The target was the IrrE N-terminal-like domain-containing protein: MDELITYLINWGFDHGFGVTFTDQLPTSLAGFSSQKDKAVWINTSWRNKPEYGFVVAHEMGHLIGGDEGINRYSSPSLSIKNEYAANVYGVKLIKNYASRQDIEINNRTAFCQTFGIPLVLADLI

The starting nanobody, numbered sequentially along its chain, was: QLQLVESGGGLVQAGGSMRLSCAASRNIANFLVGWHRQAPGKQRELVAKIFDERTIYADSVKGRFTISRDNTKNTVYLQMNSLKVEDTAVYYCAAFSIKALKEYWGQGTQVTVSS

Backbone model:
Amino acid sequence: MDELITYLINWGFDHGFGVTFTDQLPTSLAGFSSQKDKAVWINTSWRNKPEYGFVVAHEMGHLIGGDEGINRYSSPSLSIKNEYAANVYGVKLIKNYASRQDIEINNRTAFCQTFGIPLVLADLI
Amino acid sequence: QLQLVESGGGLVQAGGSMRLSCAASRNIANFLVGWHRQAPGKQRELVAKIFDERTIYADSVKGRFTISRDNTKNTVYLQMNSLKVEDTAVYYCAAFSIKALKEYWGQGTQVTVSS
């Protein structure tokens, strides 16, 4: 977790994107991205802490995709185009991290559990 | 436990320079550290962040402000050059521990830029 989040913060800085952690958001909101601020905001009060790495990666997906306005995340969506595209990009970032660390996990469910990826997204592995 | 104390604020004329300091009560080399500011009647906004040797800036301050750190003094700095009246705000230091998933804030220091 710490190493994945560290990787994603550094990846964000390299692309001109900031990561801000706050406890000032409703507990139902994991995070959001702001194209105007070129930043992602992560809710430290969100109860699903194992998924923070994926939330960061998903919000970075919105910024790379050029999604305008404020893009909020509370749970994964498979039916909203921008949310699905952000899920795909988020999984790609985490797969890149795993590759750089020479981490090989040949089971999609085990990969998701290891990196805090929602199991509904296992087909993207 | 981490305590952050900002200093260096005050009154400065437009076009001038000022350096803010954020002194930490312990080592923050592995923390994500940033400066934020809040002008009267506005929302708090990010000014700059530093993590490892990487930095990022708000568009409104790029080229004028520089964030840096001295890990031997547990201190993060904000060098502010070419100051404008719109830079008037309370400036806050914030540090985030990835390991603890916890954010710490200083009390803020007032910067006032007069024309």
């Amino acid at each position: 977790m710490d190493e994945l989040i560290t990787y994603l913060i550094n990846w964000g800085f390299d692309h001109g994107f900031g990561v801000t952690f706050t406890d000032q958001l409703p507990t139902s909101l994991a995070g959001f991205s702001s194209q105007k601020d070129k930043a992602v905001w992560i809710n430290t009060s969100w109860r699903n802490k194992p998924e923070y790495g994926f939330v960061v990666a998903h919000e970075m997906g919105h910024l790379i995709g050029g999604d305008e306005g404020i893009n909020r995340y509370s749970s994964p969506s498979l039916s909203i185009k921008n949310e699905y595209a952000a899920n795909v990009y988020g999984v790609k970032l985490i797969k890149n991290y795993a590759s750089r660390q020479d981490i090989e996990i040949n089971n999609r469910t085990a990969f998701c559990q290891t990196f805090g990826i929602p199991l509904v997204l296992a087909d993207l592995i | 436990q981490l305590q952050l104390v900002e200093s260096g604020g005050g009154l400065v004329q437009a076009g001038g320079s000022m350096r803010l300091s954020c002194a930490a009560s312990r080592n923050i080399a592995n923390f994500l550290v940033g400066w934020h500011r809040q002008a009267p009647g506005k929302q708090r906004e990010l000014v700059a962040k530093i993590f490892d040797e990487r930095t990022i800036y708000a568009d409104s301050v790029k080229g004028r402000f520089t964030i840096s750190r001295d890990n031997t003094k547990n201190t993060v700095y904000l060098q502010m050059n070419s100051l404008k009246v719109e830079d008037t705000a309370v400036y806050y230091c914030a540090a985030f521990s990835i390991k603890a998933l916890k954010e710490y804030w200083g009390q803020g220091t007032q910067v006032t830029v007069s024309s």

All structures and outcomes here are computed predictions, not measurements, and real binding may differ.

The first mutant, R54N+I98Y, altered two binder loops. In CDR2, R54 had touched target F13, hydrogen-bonded to N10 and formed a salt bridge with D14; in CDR3, I98 had rested on target D2, I5 and I9. The pair seemed to leave predicted affinity lower. No reliable pose emerged, so either the lost charge or the added bulk could have been responsible.

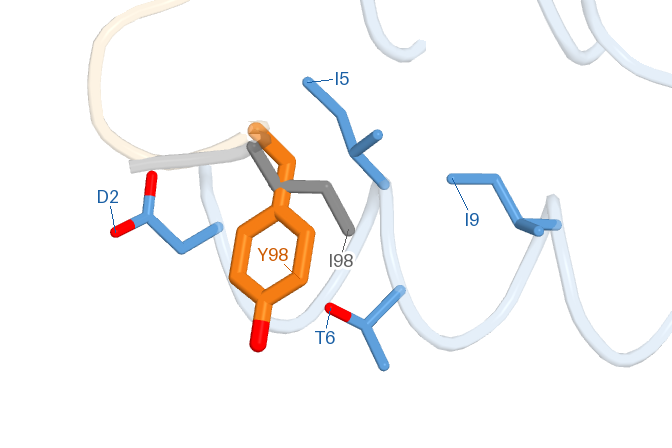
I98Y overlaid on the earlier pose, with the old side chain gray, the new one orange and target D2, I5, T6 and I9 blue. Each close-up shows one of several predicted models, with close polar atoms joined by dashes; only those that persist from model to model count as bonds in the text.

L32W enlarged a CDR1 leucine that lay against target I9, F13 and F21. All told, this mutant was predicted to bind more weakly. Its placement was uncertain, perhaps because this hydrophobic patch had no room for an indole.

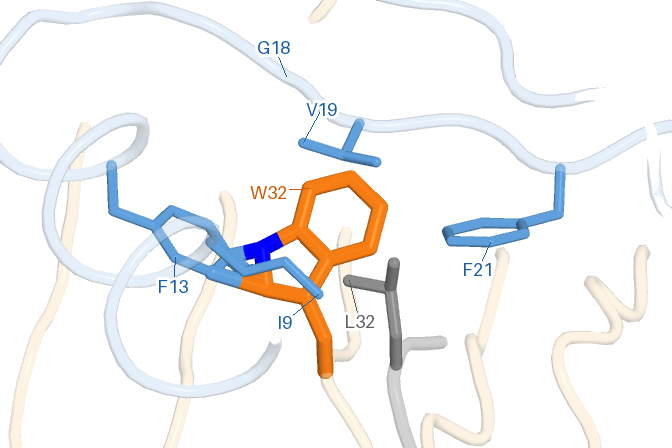
L32W beside target I9, F13 and F21.

K49Y+R54Y put tyrosines at two CDR2 positions, where K49 had touched target F13 and T20 and R54 had paired with target D14. By the model's account, this likely diminished binding. The new contacts were unresolved, although tyrosine could not have kept the salt bridge.

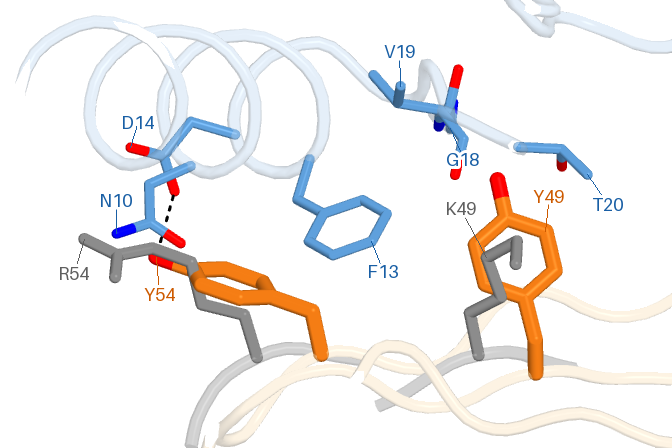
K49Y+R54Y near target N10, F13, D14 and T20.

F51L+E103N changed a CDR2 ring lying on target T6, I9, N10 and F13, and a CDR3 glutamate that grazed target F21 and T22. The outcome was a large predicted gain in binding, and the mutant became the running best. L51 kept the helix contacts except F13, while N103 hydrogen-bonded to the backbone of target F21. Binder K49 gained a bond to target T20, and binder D52 took over from R54 in bonding to target N10. Either a better helix fit or the new backbone bond may have helped.

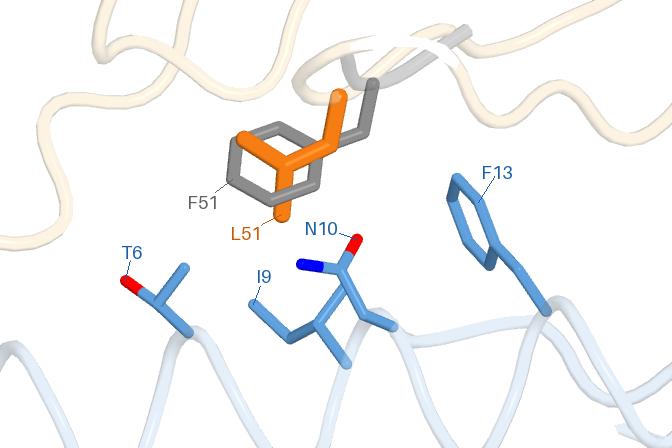
F51L against target T6, I9, N10 and F13.

I98L moved the branch point of a side chain touching target D2, I5, T6 and I9. It appeared to lower the computed affinity. Leucine reached target F21 but gave up D2 and I5, suggesting that isoleucine better matched the start of the helix.

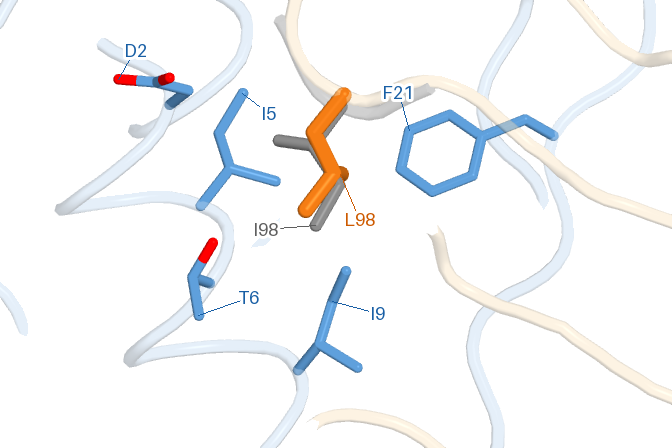
I98L among target D2, I5, T6, I9 and F21.

I56T placed a hydroxyl where a CDR2 isoleucine had covered target F13, G16 and F17. On balance, the mutant bound more weakly in the model. Threonine retained only F13, and although binder L51 also reached that ring, the lost nonpolar coverage probably mattered more.

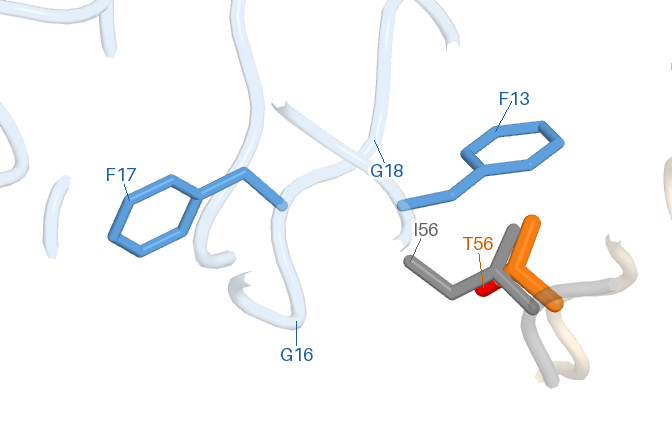
I56T beside target F13, G16 and F17.

R54L+F96E replaced the arginine paired with target D14 and a CDR3 phenylalanine resting on target F21 and T44. From what the model said, binding likely fell sharply. No dependable pose was found; removing a salt bridge and putting a carboxylate beside an aromatic ring were both plausible costs.

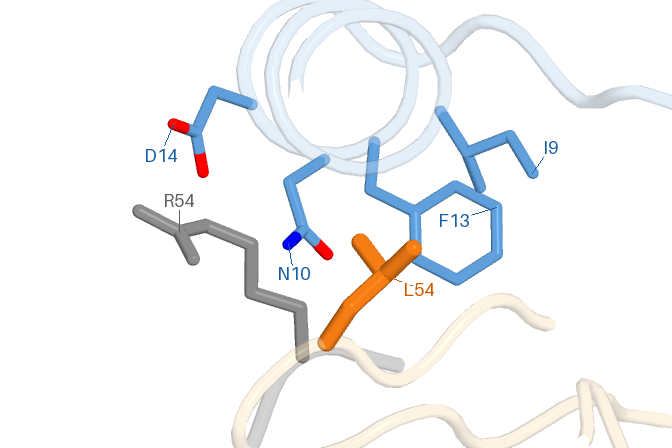
R54L overlaid on the earlier pose, near target I9, N10, F13 and D14.

F96M+I98W changed the CDR3 residues that met target F21 and T44 and the helix from D2 to I9. The result was a large loss of predicted binding. The complex could not be placed with confidence, but since both replacements were hydrophobic, shape presumably mattered as well as oiliness.

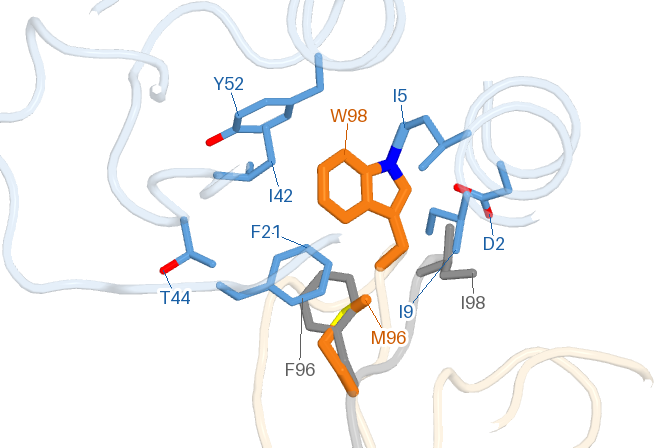
F96M+I98W among target D2, I5, I9, F21 and T44.

S97N altered a CDR3 serine with no lasting target contact. It seemed to leave predicted affinity higher and was carried into the running best. N97 made no steady contact either, but framework H36 now hydrogen-bonded to target T20 and touched W41. Binder L51 lost its contact with target I9, D52 its bond to target N10, and R54 its packing against target D14. The benefit was probably indirect, perhaps through loop conformation.

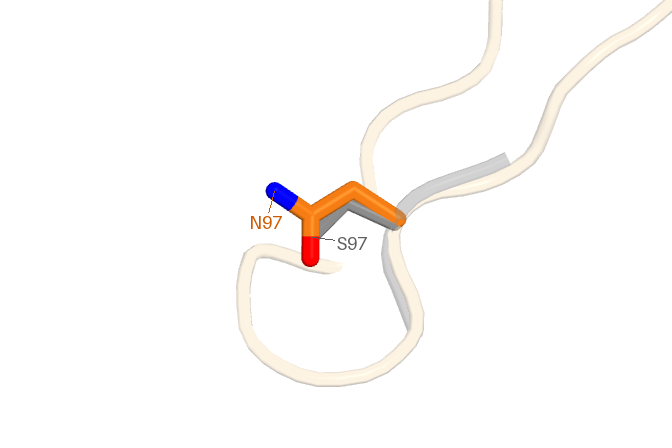
S97N, with no target residue near enough to be drawn.

T55N changed a CDR2 threonine that only brushed target F13. Overall, the mutant was expected to bind more weakly. N55 remained peripheral, while binder H36 lost its bond to target T20 and its contact with W41. Other contacts returned, so an indirect shift was only a tentative explanation.

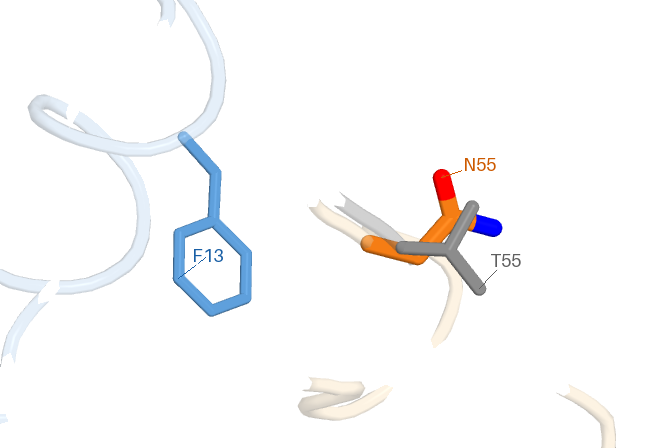
T55N near target F13.

K49Y+L51A removed a lysine hydrogen-bonded to target T20 and the V19 backbone, and a leucine touching target F13. The model indicated that binding was likely much diminished. It gave no trustworthy pose; crowding by tyrosine or a gap left by alanine could each have contributed.

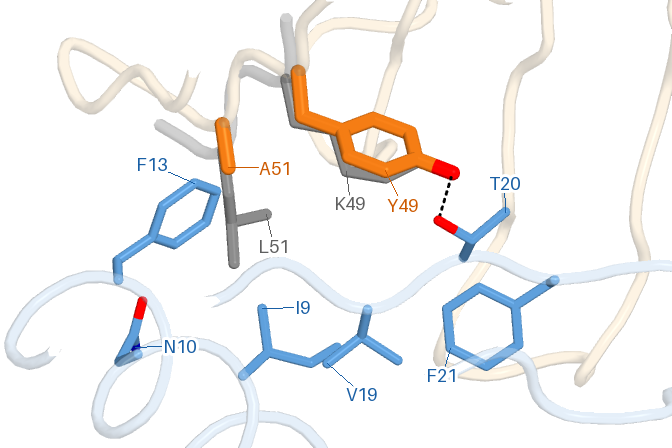
K49Y+L51A near target F13, V19 and T20.

I98L was tried again, now alongside N97, where the isoleucine touched target D2, I5 and I9. The outcome was a large predicted loss of binding. Leucine merely skimmed the helix, and binder N103 exchanged its bonds to target D23 and T44 for one to the F21 backbone. Branching again appeared to govern the fit.

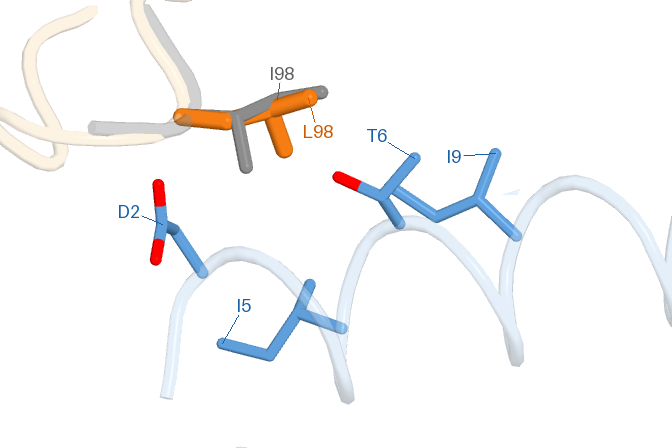
I98L beside target D2, I5, T6 and I9.

K49T+K99Y replaced two lysines, one bonded to target V19 and T20 and the other, in CDR3, lying against target D2. Modelled affinity appeared to end up far lower. T49 touched target F13 without the strand hydrogen bonds, Y99 stayed against D2, and binder H36 lost its bond to T20. A looser hold on the strand may have contributed, though the replacements were not separated.

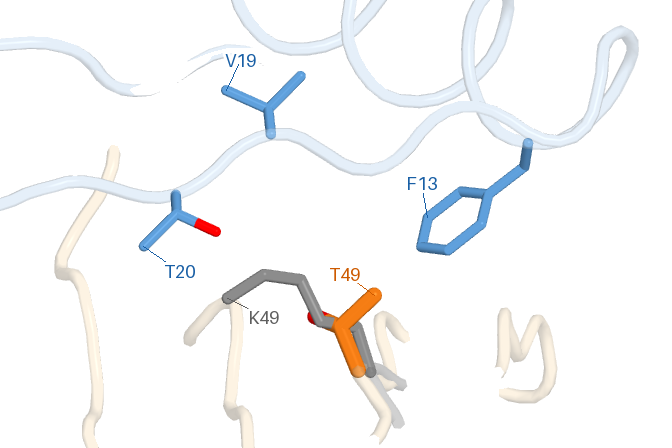
K49T near target F13, V19 and T20.

L51Y+F96V enlarged the residue on target F13 and shrank the one on target F21. All told, the mutant bound much more weakly in the prediction. Y51 touched target T6, N10 and F13, and V96 still met F21, but binder I98 lost target D2 and N103 lost its bond to the target D23 backbone. Redistributing bulk may have unseated CDR3.

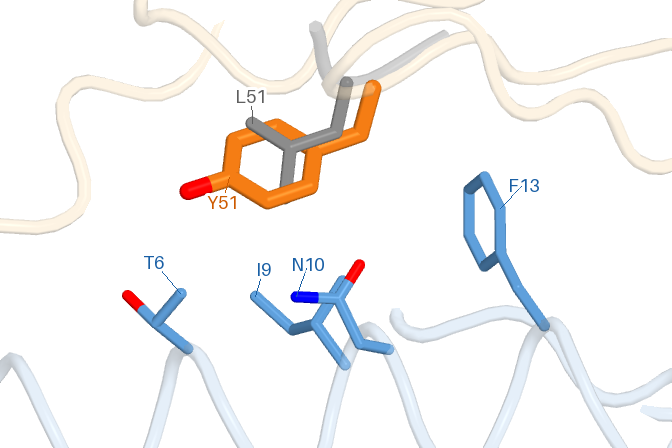
L51Y against target T6, I9, N10 and F13.

K49Q+K99H again replaced the lysine bonded to target V19 and T20 and the lysine on target D2. According to the model, this likely enhanced binding, and the pair joined the running best. Q49 kept the V19 backbone bond and touched F13, while H99 hydrogen-bonded to D2. Binder L51 and F96 regained target I9 and T44, respectively, although I56 left target G16 and F17. The bond to D2 may have helped, but neither replacement was tested alone.

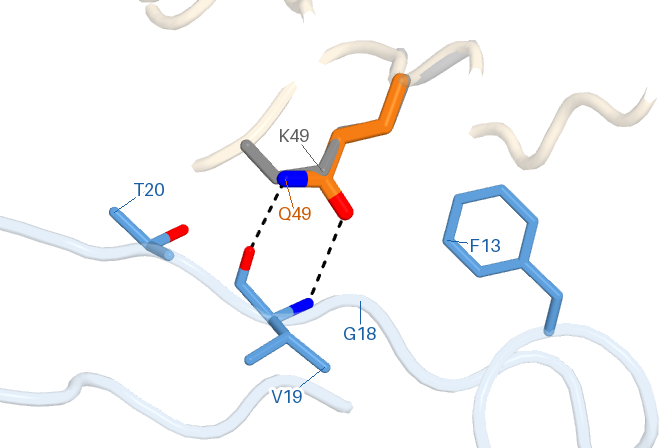
K49Q beside target F13, G18, V19 and T20.

I50F+T55V changed two CDR2 residues at the fringe of target F13. The result was a steep loss of computed binding. Both stayed marginal, but framework L46 lost target G18, and framework D59 lost its salt bridge to target K38. The replacements may have disturbed the structure supporting the binding face.

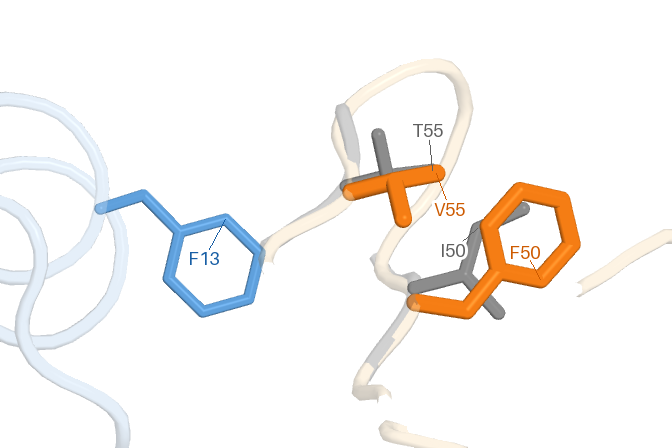
I50F+T55V near target F13.

Q49G removed the side chain of a residue that touched target F13 and bonded to the V19 backbone. It seemed to leave predicted affinity about where it was, and the running best kept Q49. Glycine scarcely reached F13, but binder I56 recovered target G16 and F17, possibly in compensation. The glutamine was apparently dispensable.

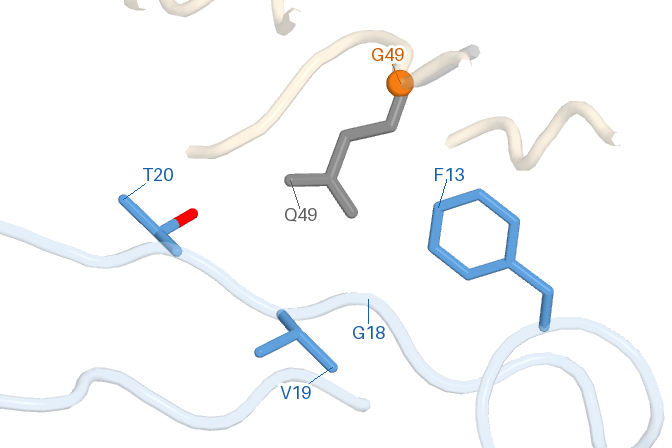
Q49G beside target F13, G18, V19 and T20.

L51I+R54V replaced a leucine on target I9 and F13 and an arginine engaging target N10, F13 and D14. Taken together, these gave a mutant predicted to bind far more weakly. No pose was reliable, but valine could have supplied neither arginine's charge nor its side-chain hydrogen bonds.

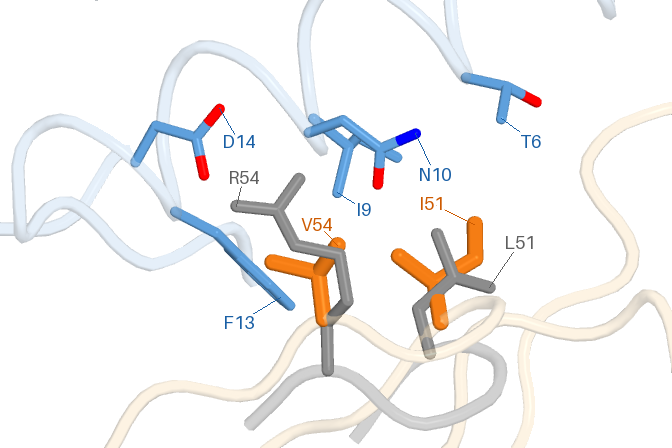
L51I+R54V near target I9, N10, F13 and D14.

H99R+N103K put positive charges in CDR3, where H99 had bonded to target D2 and N103 to target T44 and the D23 backbone. From what the model said, this likely diminished binding. R99 touched D2 without a hydrogen bond, K103 bonded to the target F21 backbone instead, and binder H36 lost target T20 and W41. The longer side chains probably suited these polar sites less well, despite the acidic neighbours.

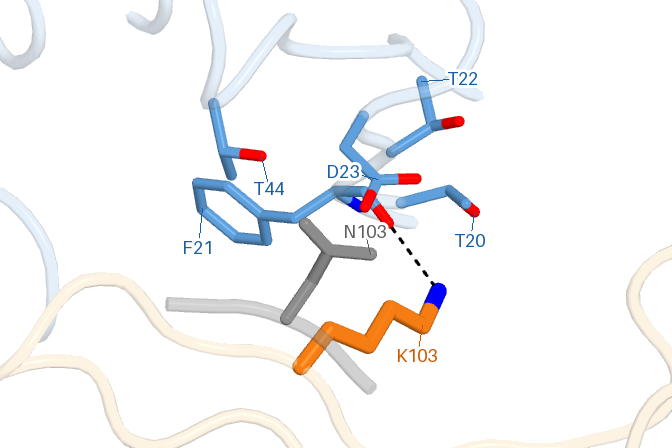
N103K beside target F21, T22, D23 and T44.

The best design overall carried K49Q+F51L+S97N+K99H+E103N and was predicted to bind far more strongly than the start, with a confidently modelled interface.

Its sequence was: QLQLVESGGGLVQAGGSMRLSCAASRNIANFLVGWHRQAPGKQRELVAQILDERTIYADSVKGRFTISRDNTKNTVYLQMNSLKVEDTAVYYCAAFNIHALKNYWGQGTQVTVSS

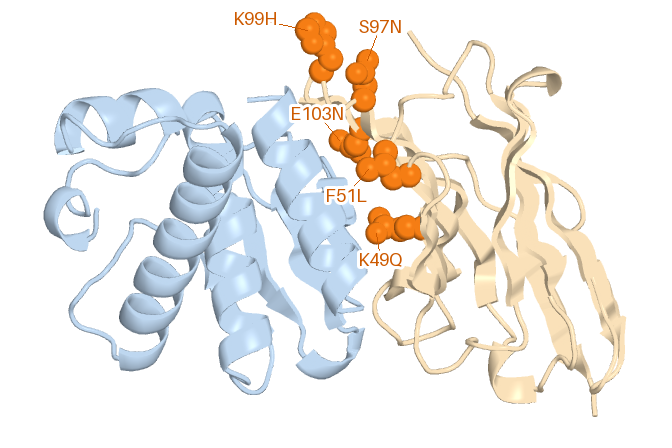
The final complex, with the target pale blue, the binder pale orange and side chains that differ from the start as orange spheres.

The predictions favored a binder that covered the target's I9, F13 and F21 and their neighbours with closely fitted hydrophobic side chains: leucines at 32 and 51, isoleucines at 56 and 98, and phenylalanine at 96. Single replacements supported the choices at 32, 56 and 98, whereas those at 51 and 96 rested on pairs.

Around this core they favored polar partners: binder R54 for target N10 and D14, H99 for target D2, N103 for target D23 and T44, and framework H36, D59 and W105 for target T20, K38 and T22, respectively. Asparagine at binder position 97 helped without steady contact, and position 49 accepted glutamine or glycine. The changes to avoid were tryptophan at 32, threonine at 56, leucine at 98 and asparagine at the peripheral position 55. Every mutant that removed R54 or F96, or put an aromatic ring at 49 or 98, also fared worse in the predictions, though always alongside a second replacement.